Substitutions in a minibinder against a Roadblock/LAMTOR2 domain protein

The target is a Roadblock/LAMTOR2 domain-containing protein from Desulforapulum autotrophicum.

Target sequence: MMDWVLSICSAMGRVKGVDQYILVDSRGNILAHQMEKPESISPLVHSCGRRLSALGGENFIHAVFLRKNNRNLLIFPVGIYHLGVIKQAGMENAQVADAVMECLNRHSAKGA

Starting binder sequence: DEVEEFAEELVDLPEWELDYILLKSKKYIRVVYPAKMYTEKEVKREVRKYYGKDYRIRKSKKLFSVYVRKKRR

Folding the sequences together gives this model.
């Protein structure tokens, strides 16, 4: 397993407002997760993440979705990977997205 | 516009409702909101709260498309 994947998994558990997460590779395989039903979420994370990655290119991009029962899914393409995040109830989407982006930027900056 | 086209595809998903798509470049932040989820007043409030006060809003039939100019300080 790549060092980046381990770093992200460790870091994502500490990001304020993140309840659950899933990391999907370019083929749609689940690389890592802390999620109850990851297979129900991974197809959306993969398909949306691929489209977002194409639209964003080198820029940060993400999408936020609302589901019944106040579960919000945030999707971030990160290089060839796709990160899905389930937000904690009571947190605002934009705040959680900022925290996740800051976390991702810190870990991607290691290669620059 | 490719971002708006994609957002329109996502508006009618059966189990998920798009809340927004955000693209962050060096010059601007672009945020696209579904018009069925937000009024223009709500969009202005969200943008001012999180992204900045120097922005343009364009409304179409299904979307609010917002461009927020980044300022060097």
């Amino acid at each position: 397993m790549m060092d980046w994947v381990l770093s992200i998994c460790s870091a994502m558990g500490r990001v304020k407002g993140v309840d659950q997460y899933i990391l999907v590779d370019s083929r749609g395989n689940i690389l890592a997760h802390q999620m109850e039903k990851p297979e129900s979420i991974s197809p959306l994370v993969h398909s949306c993440g691929r489209r977002l990655s194409a639209l964003g290119g080198e820029n940060f991009i993400h999408a936020v979705f609302l589901r019944k029962n106040n579960r919000n899914l945030l999707i971030f393409p990160v290089g060839i990977y796709h990160l899905g995040v389930i937000k904690q109830a009571g947190m605002e989407n934009a705040q959680v997205a900022d925290a996740v982006m800051e976390c991702l930027n810190r870990h991607s900056a290691k290669g620059a | 516009d490719e971002v708006e086209e994609f957002a329109e595809e996502l508006v009618d998903l059966p189990e998920w409702e798009l809340d927004y798509i955000l693209l962050k470049s060096k010059k601007y932040i672009r945020v696209v909101y579904p018009a069925k989820m937000y009024t223009e007043k709500e969009v202005k409030r969200e943008v001012r709260k999180y992204y900045g006060k120097d922005y343009r809003i364009r409304k179409s039939k299904k979307l609010f498309s917002v461009y927020v100019r980044k300022k060097r300080r």

Every structure and binding outcome here is a computational prediction, with no experimental measurement behind it.

The starting binder is our template, the design to beat. Its loop residue L13 grazes target L44, and Y20, on its first strand, rests against target N93. What is your verdict on L13M with Y20M: tighter, looser or the same?

Prediction: About the same, so the template stays. M13 only brushes target L44 and L66, while M20 packs against target F65 and forms a backbone hydrogen bond with it. Flexible methionines seem to fit without adding much.

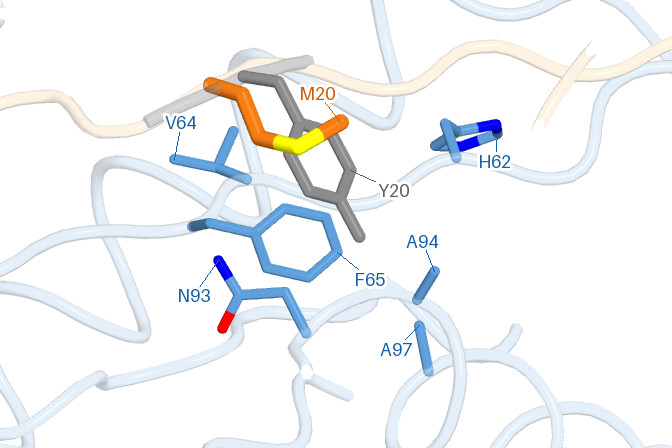
Y20M near target F65 and N93, with the old side chain gray, the new one orange and target residues blue. These views use one predicted model apiece and draw its polar contacts as dashes; the description keeps to bonds found in a majority of the models.

Binder E17, on the first strand, skims target F65 and L66. Y50, on the second helix, hydrogen bonds to target E92 and lies against A94. What would you expect from E17L with Y50L?

Prediction: Expect far weaker binding. The model cannot place this candidate reliably, so there are no contacts to explain the loss or assign it to either leucine.

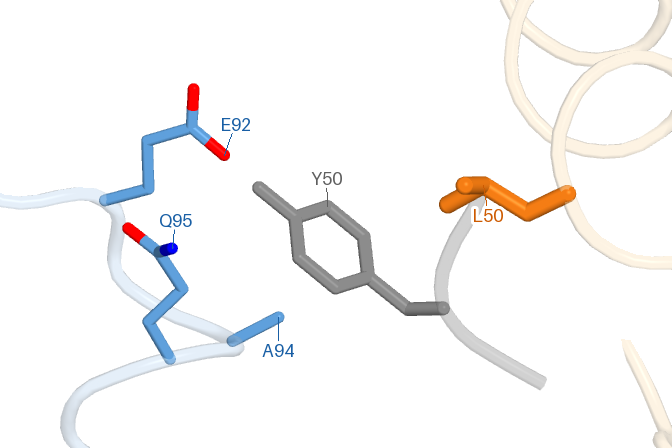
Y50L, laid onto the template's pose, beside target E92, A94 and Q95.

On the binder's first helix, F6 sits against target C48, R51, L52 and L55, while strand residue K24 pairs its backbone with target F60. In the model, does F6S with K24E tighten or loosen the complex?

Prediction: It loosens the complex. S6 reaches only target L55, and E24 makes its backbone bond with target I61. Serine probably leaves bare a largely hydrophobic patch that the ring covers, although the charge reversal may also contribute.

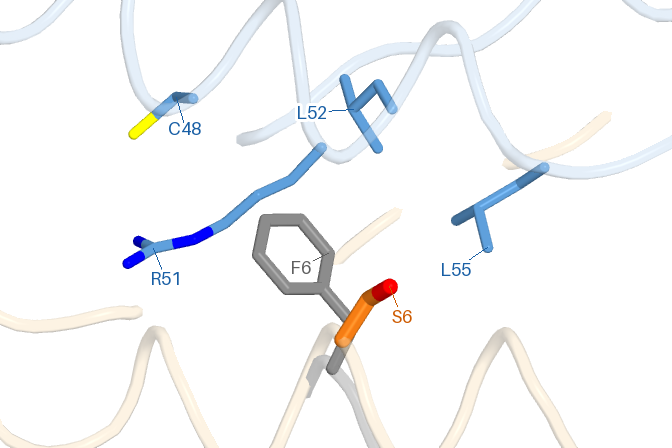
F6S beside target C48, R51, L52 and L55.

Binder Y20 contacts target N93, and loop residue S25 just reaches target N59. Is predicted binding lower or higher after Y20M with S25L?

Prediction: Much lower, with no dependable bound arrangement. Since Y20M is tolerated alongside L13M, suspicion falls on the larger side chain at 25, or on this particular combination.

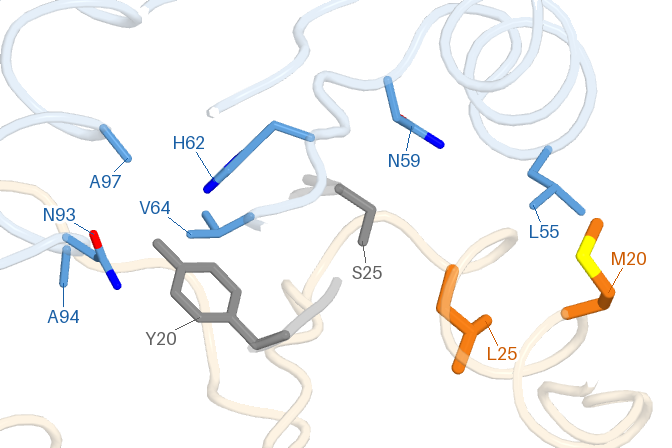
Y20M and S25L, laid onto the template's pose, with target N59, H62, V64 and N93.

E9, on the binder's first helix, forms a salt bridge with target R51, and strand residue L18 lightly touches target V64 and F65. How would binding shift with E9R and L18A?

Prediction: It would likely weaken sharply. R9 puts a positive charge beside target R51, and A18 makes only glancing contact with target V64, F65 and L66. Turning attraction into repulsion is a plausible cause, though losing leucine's bulk could matter too.

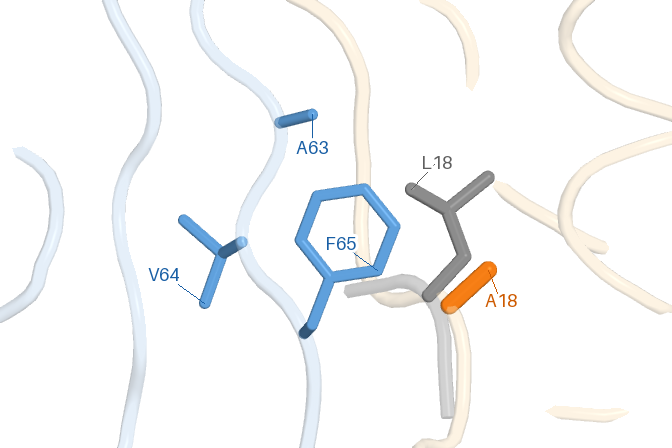
L18A beside target A63, V64 and F65.

Binder F6 covers the target helix around L52, and loop residue W16 nestles among target I41, L44, L66, R67 and L73. Is binding preserved, improved or reduced following F6I with W16F?

Prediction: Greatly reduced. I6 keeps target R51 and L55 but loses C48 and L52, while F16 retains tryptophan's partners and adds target K68. Both replacements are hydrophobic but smaller, which suggests that size and shape matter at one or both sites.

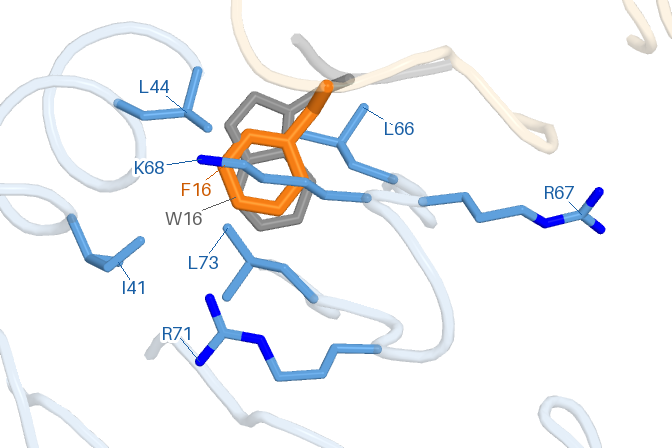
W16F among target I41, L44, L66 and L73.

Binder loop residue E15 makes only faint contact with target R67. Is your call on E15D tighter, looser or the same?

Prediction: Essentially the same. D15 lies against target K68, and binder S25 gains contact with target F60 as K24 loses its backbone bond there. With the charge conserved, these small trades may cancel.

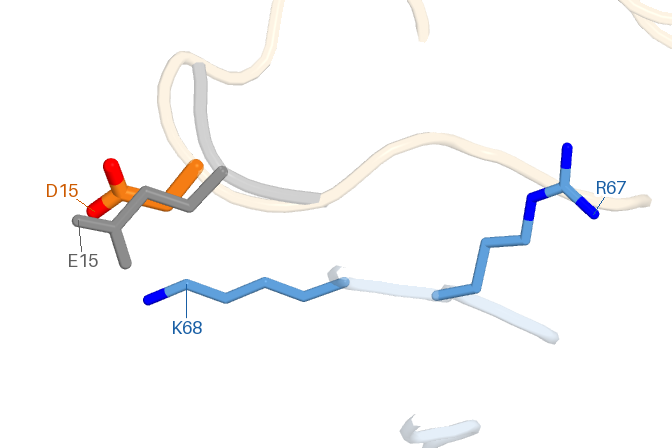
E15D beside target R67 and K68.

K49, on the binder's second helix, forms a salt bridge with target E92. What should we expect from K49R?

Prediction: Expect roughly unchanged binding. Arginine makes the same bridge, so either positive side chain appears to serve.

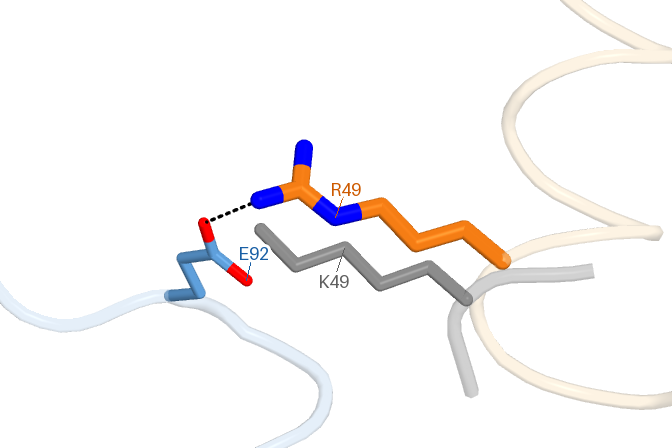
K49R beside target E92.

Binder E2, on the first helix, grazes target L55, and Y51, on the second, grazes target A94. Does E2V with Y51V tighten or loosen the modelled complex?

Prediction: It loosens it. V2 settles against target L55, but V51 has no lasting contact, and the hydrogen bonds from binder Y50 to target E92 and binder K24 to target F60 disappear. Valine suits helices poorly, so either substitution might disturb the binder's shape.

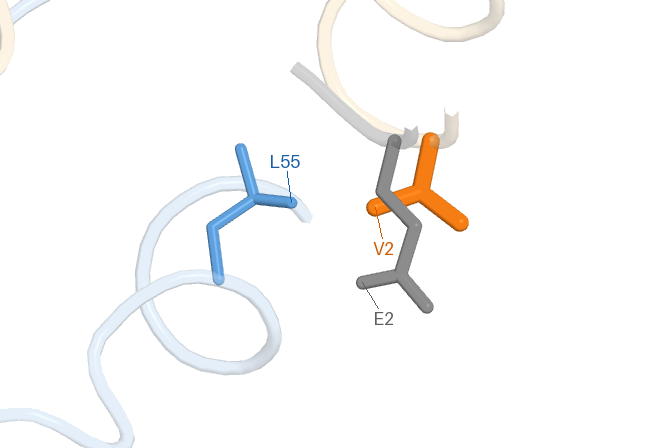
E2V beside target L55.

Binder Y50 offers a hydrogen bond to target E92 and packing to A94. Is predicted binding lower or higher after Y50F?

Prediction: Neither; it is about the same. F50 lies against both target residues without the hydrogen bond, so the hydroxyl appears dispensable.

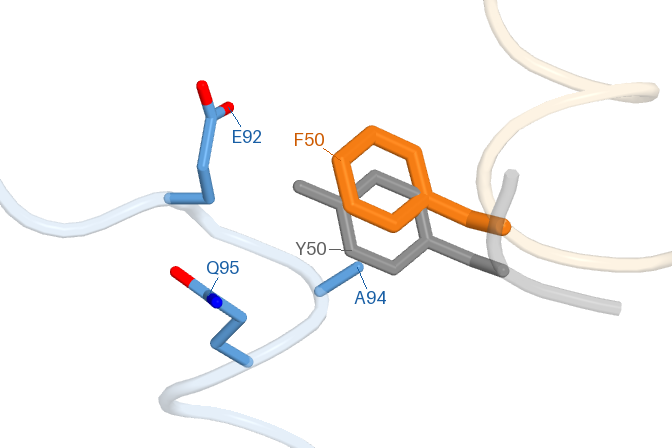
Y50F beside target E92, A94 and Q95.

Back on the binder's first strand, E17 skims target F65 and L66, and D19 hydrogen bonds to target N93. How would binding shift if the binder took on E17D and D19Q?

Prediction: It would probably strengthen, and this candidate becomes the template. D17 pairs its backbone with target R67, and Q19 does so with target F65. Q19 also lies along target F65, L66 and R67 and hydrogen bonds to N72 and N93. Closer pairing of the two strands plausibly outweighs the loss of binder K24's backbone bond and K49's salt bridge, but neither substitution can claim the gain alone.

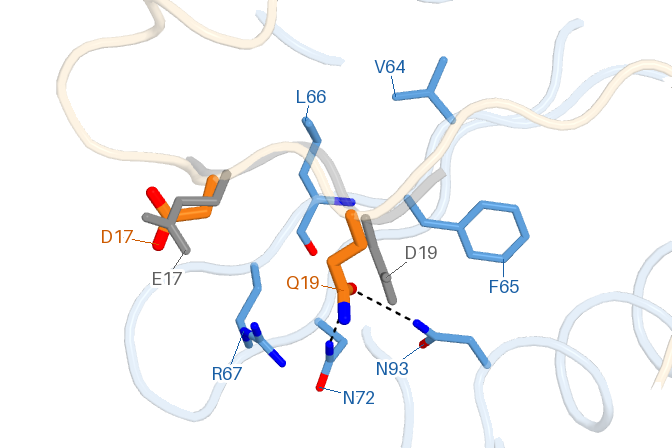
E17D and D19Q along target F65, L66, R67, N72 and N93.

In this template, binder L18 rests on target L66, and loop residue K26 scarcely reaches target N59. Is binding preserved, improved or reduced following L18E with K26R?

Prediction: Reduced by a wide margin. E18 only brushes target F65 and L66, and R26 finds no steady partner. Binder F6 and L10 lose target V64, and L13 loses target L66. A charge at 18 probably disrupts this hydrophobic cluster, though it is not tested alone.

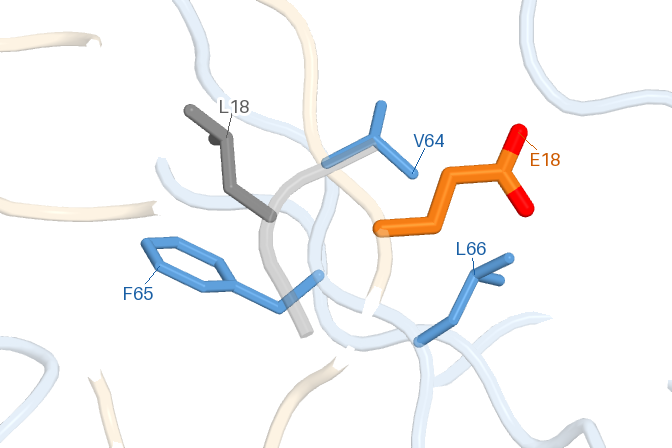
L18E beside target V64, F65 and L66.

Binder Q19 pairs its backbone with target F65 and bonds to N72 and N93. Further along, binder L22 pairs with target A63 and leans on F65. What is the verdict on Q19Y with L22V: tighter, looser or the same?

Prediction: Looser. Y19 now pairs with target V64 and V22 with target H62, each one residue earlier, and the bonds to N72 and N93 are gone. The strand appears to slip into a less favorable alignment.

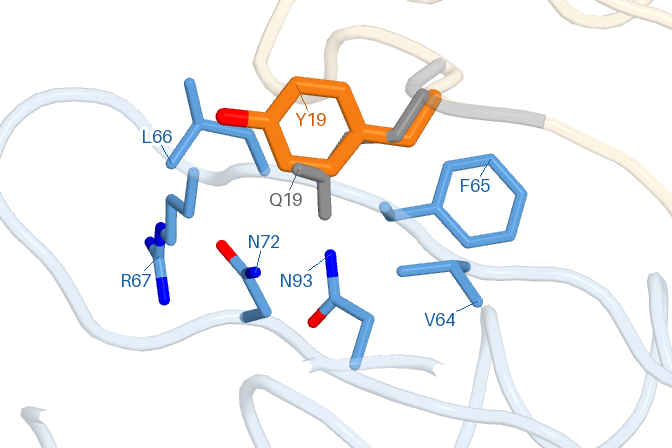
Q19Y beside target V64, F65, N72 and N93.

Binder Q19 lies along target F65, L66 and R67, while Y20 contacts target F65 and N93. What would you expect from Q19E with Y20F?

Prediction: Expect weaker binding. The hydrogen bonds survive and F20 keeps tyrosine's contacts, while E19 loses target L66. The contacts explain little here, although partly burying a charge at 19 could be costly.

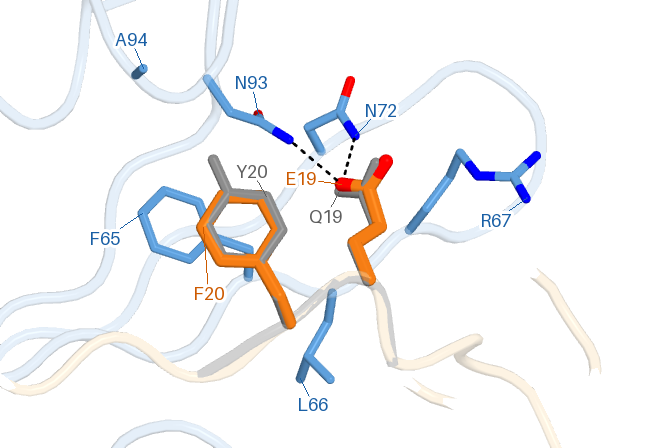
Q19E and Y20F beside target F65, R67, N72 and N93.

P34, on the binder's second strand, has no persistent contact with the target. In the model, does P34A tighten or loosen the complex?

Prediction: It tightens the complex, and P34A joins E17D and D19Q in the template. A34 has no steady target contact either, though binder L10 gains packing against target C48. Proline lacks the backbone NH used in strand pairing, so alanine may help the binder's own sheet form, an indirect effect that the contacts cannot establish.

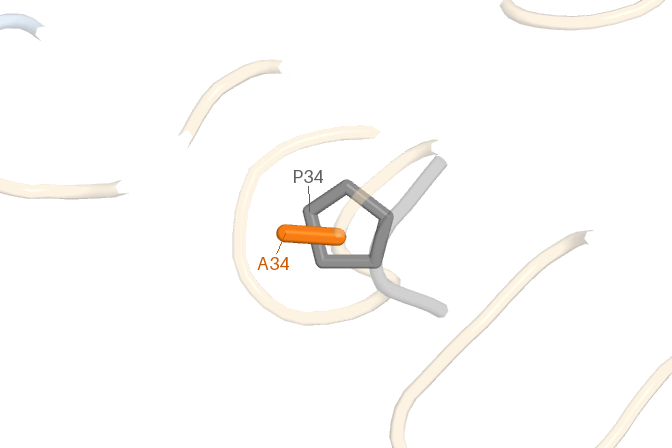
P34A, with no target residue close enough to be drawn.

Binder Y50 now simply rests against target A94. Is predicted binding lower or higher after Y50N?

Prediction: Neither; it is essentially the same. N50 still touches target A94, and binder K49 regains its salt bridge with target E92. The aromatic ring seems unnecessary here.

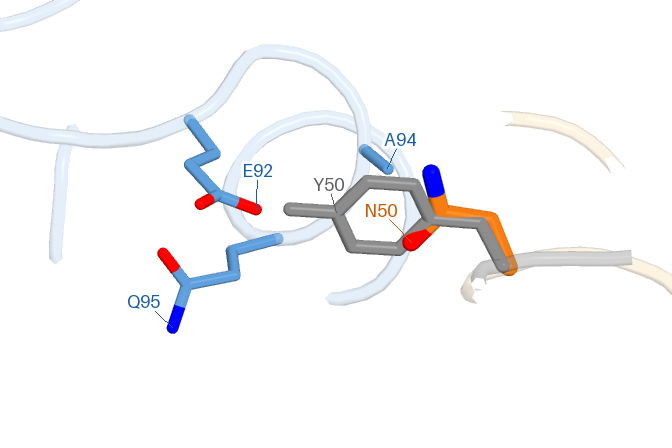
Y50N beside target E92, A94 and Q95.

Binder loop residue S25 sits against target F60. How would binding shift with S25V?

Prediction: It would probably not shift. V25 keeps that contact, and binder Y20 picks up target N93. A small hydrophobic residue evidently fits, so any trouble with leucine earlier may reflect its size or its different sequence context.

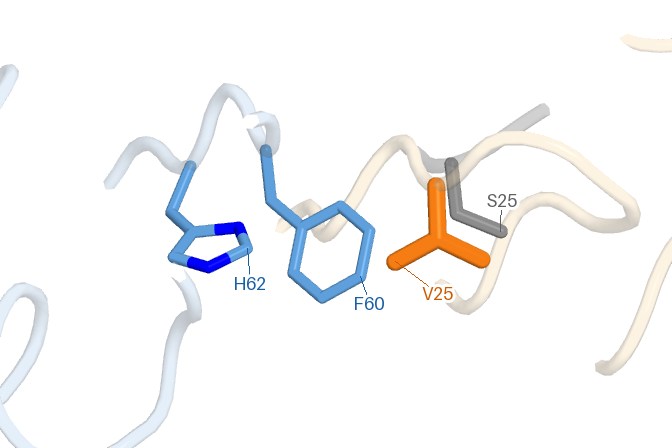
S25V beside target F60 and H62.

L10, on the binder's first helix, contacts target C48 and V64, while K49 has no steady target partner in this template. Is binding preserved, improved or reduced following L10N with K49H?

Prediction: Reduced. N10 shifts to target F65, and H49 remains unengaged. Binder F6 loses target V64, and L13 loses target L44 and L66. A polar amide within the hydrophobic cluster is the likelier cause, though K49H cannot be excluded.

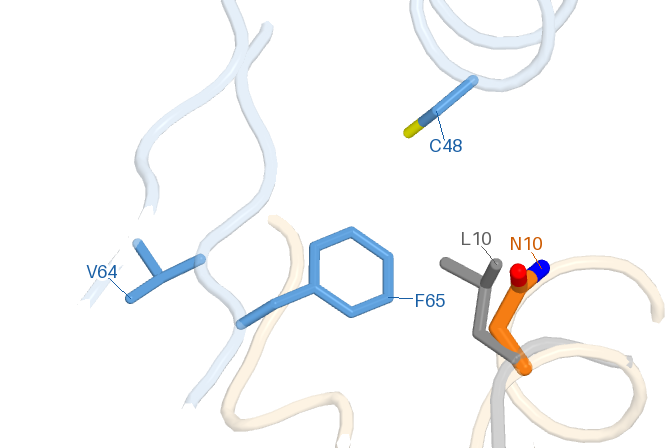
L10N beside target C48, V64 and F65.

L23, on the binder's first strand, leans on target H62. Does L23M leave binding tighter, looser or the same?

Prediction: About the same, so the template stays. M23 reaches target G56, N59 and F60. Among other shifts, binder E15 gains a salt bridge with target R67 while E9 loses its bridge with target R51, so gains and losses may balance.

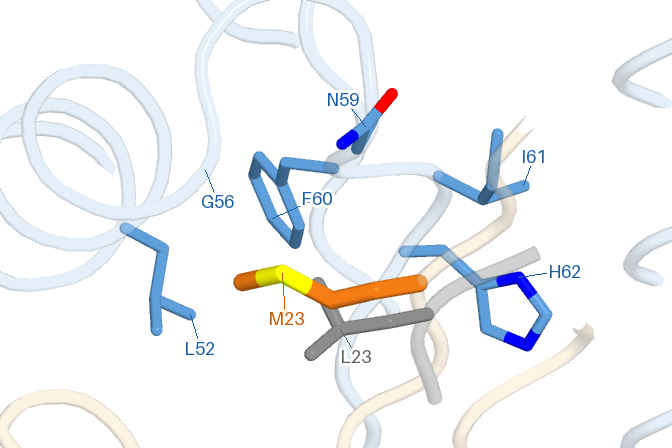
L23M beside target G56, N59, F60 and H62.

The best design overall carries E17D, D19Q and P34A. It is predicted to bind better than the starting binder, and its interface is modelled with confidence.

Final binder sequence: DEVEEFAEELVDLPEWDLQYILLKSKKYIRVVYAAKMYTEKEVKREVRKYYGKDYRIRKSKKLFSVYVRKKRR

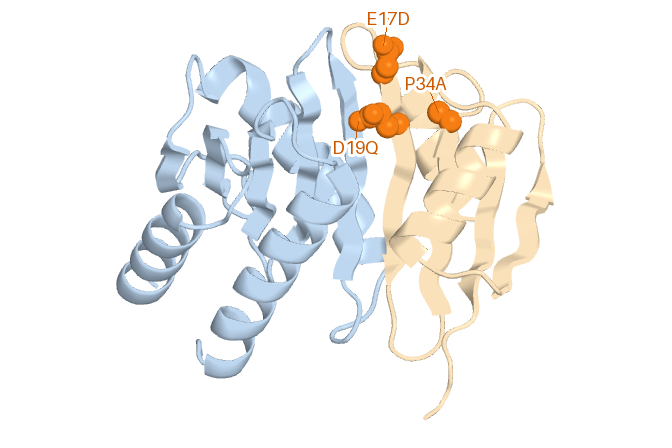
The final complex, with the target pale blue, the binder pale orange and the side chains from E17D, D19Q and P34A as orange spheres.

So what does this target want from a binder? The predictions favor a strand that pairs with its own, through backbone bonds from binder D17 to target R67, Q19 and Y20 to F65, L22 to A63, and K24 to I61. They favor aspartate at 17 together with neutral, hydrogen-bonding glutamine at 19, and alanine over proline at 34 in the binder's second strand.

They also favor hydrophobic cover beside that pairing: large aromatics at binder 6 and 16, over the target patches around L52 and L44, and leucines at 10 and 18, against target V64 and L66. An acidic residue at binder 9 suits target R51. These preferences are inferred from paired substitutions, whereas single substitutions show some freedom at binder 15, 23, 25, 49 and 50.

With the same caution about pairs, the predictions argue against shrinking the aromatics at 6 and 16, putting small, polar or charged residues in the hydrophobic cluster, facing target R51 with a positive charge, or shifting the alignment of the paired strands.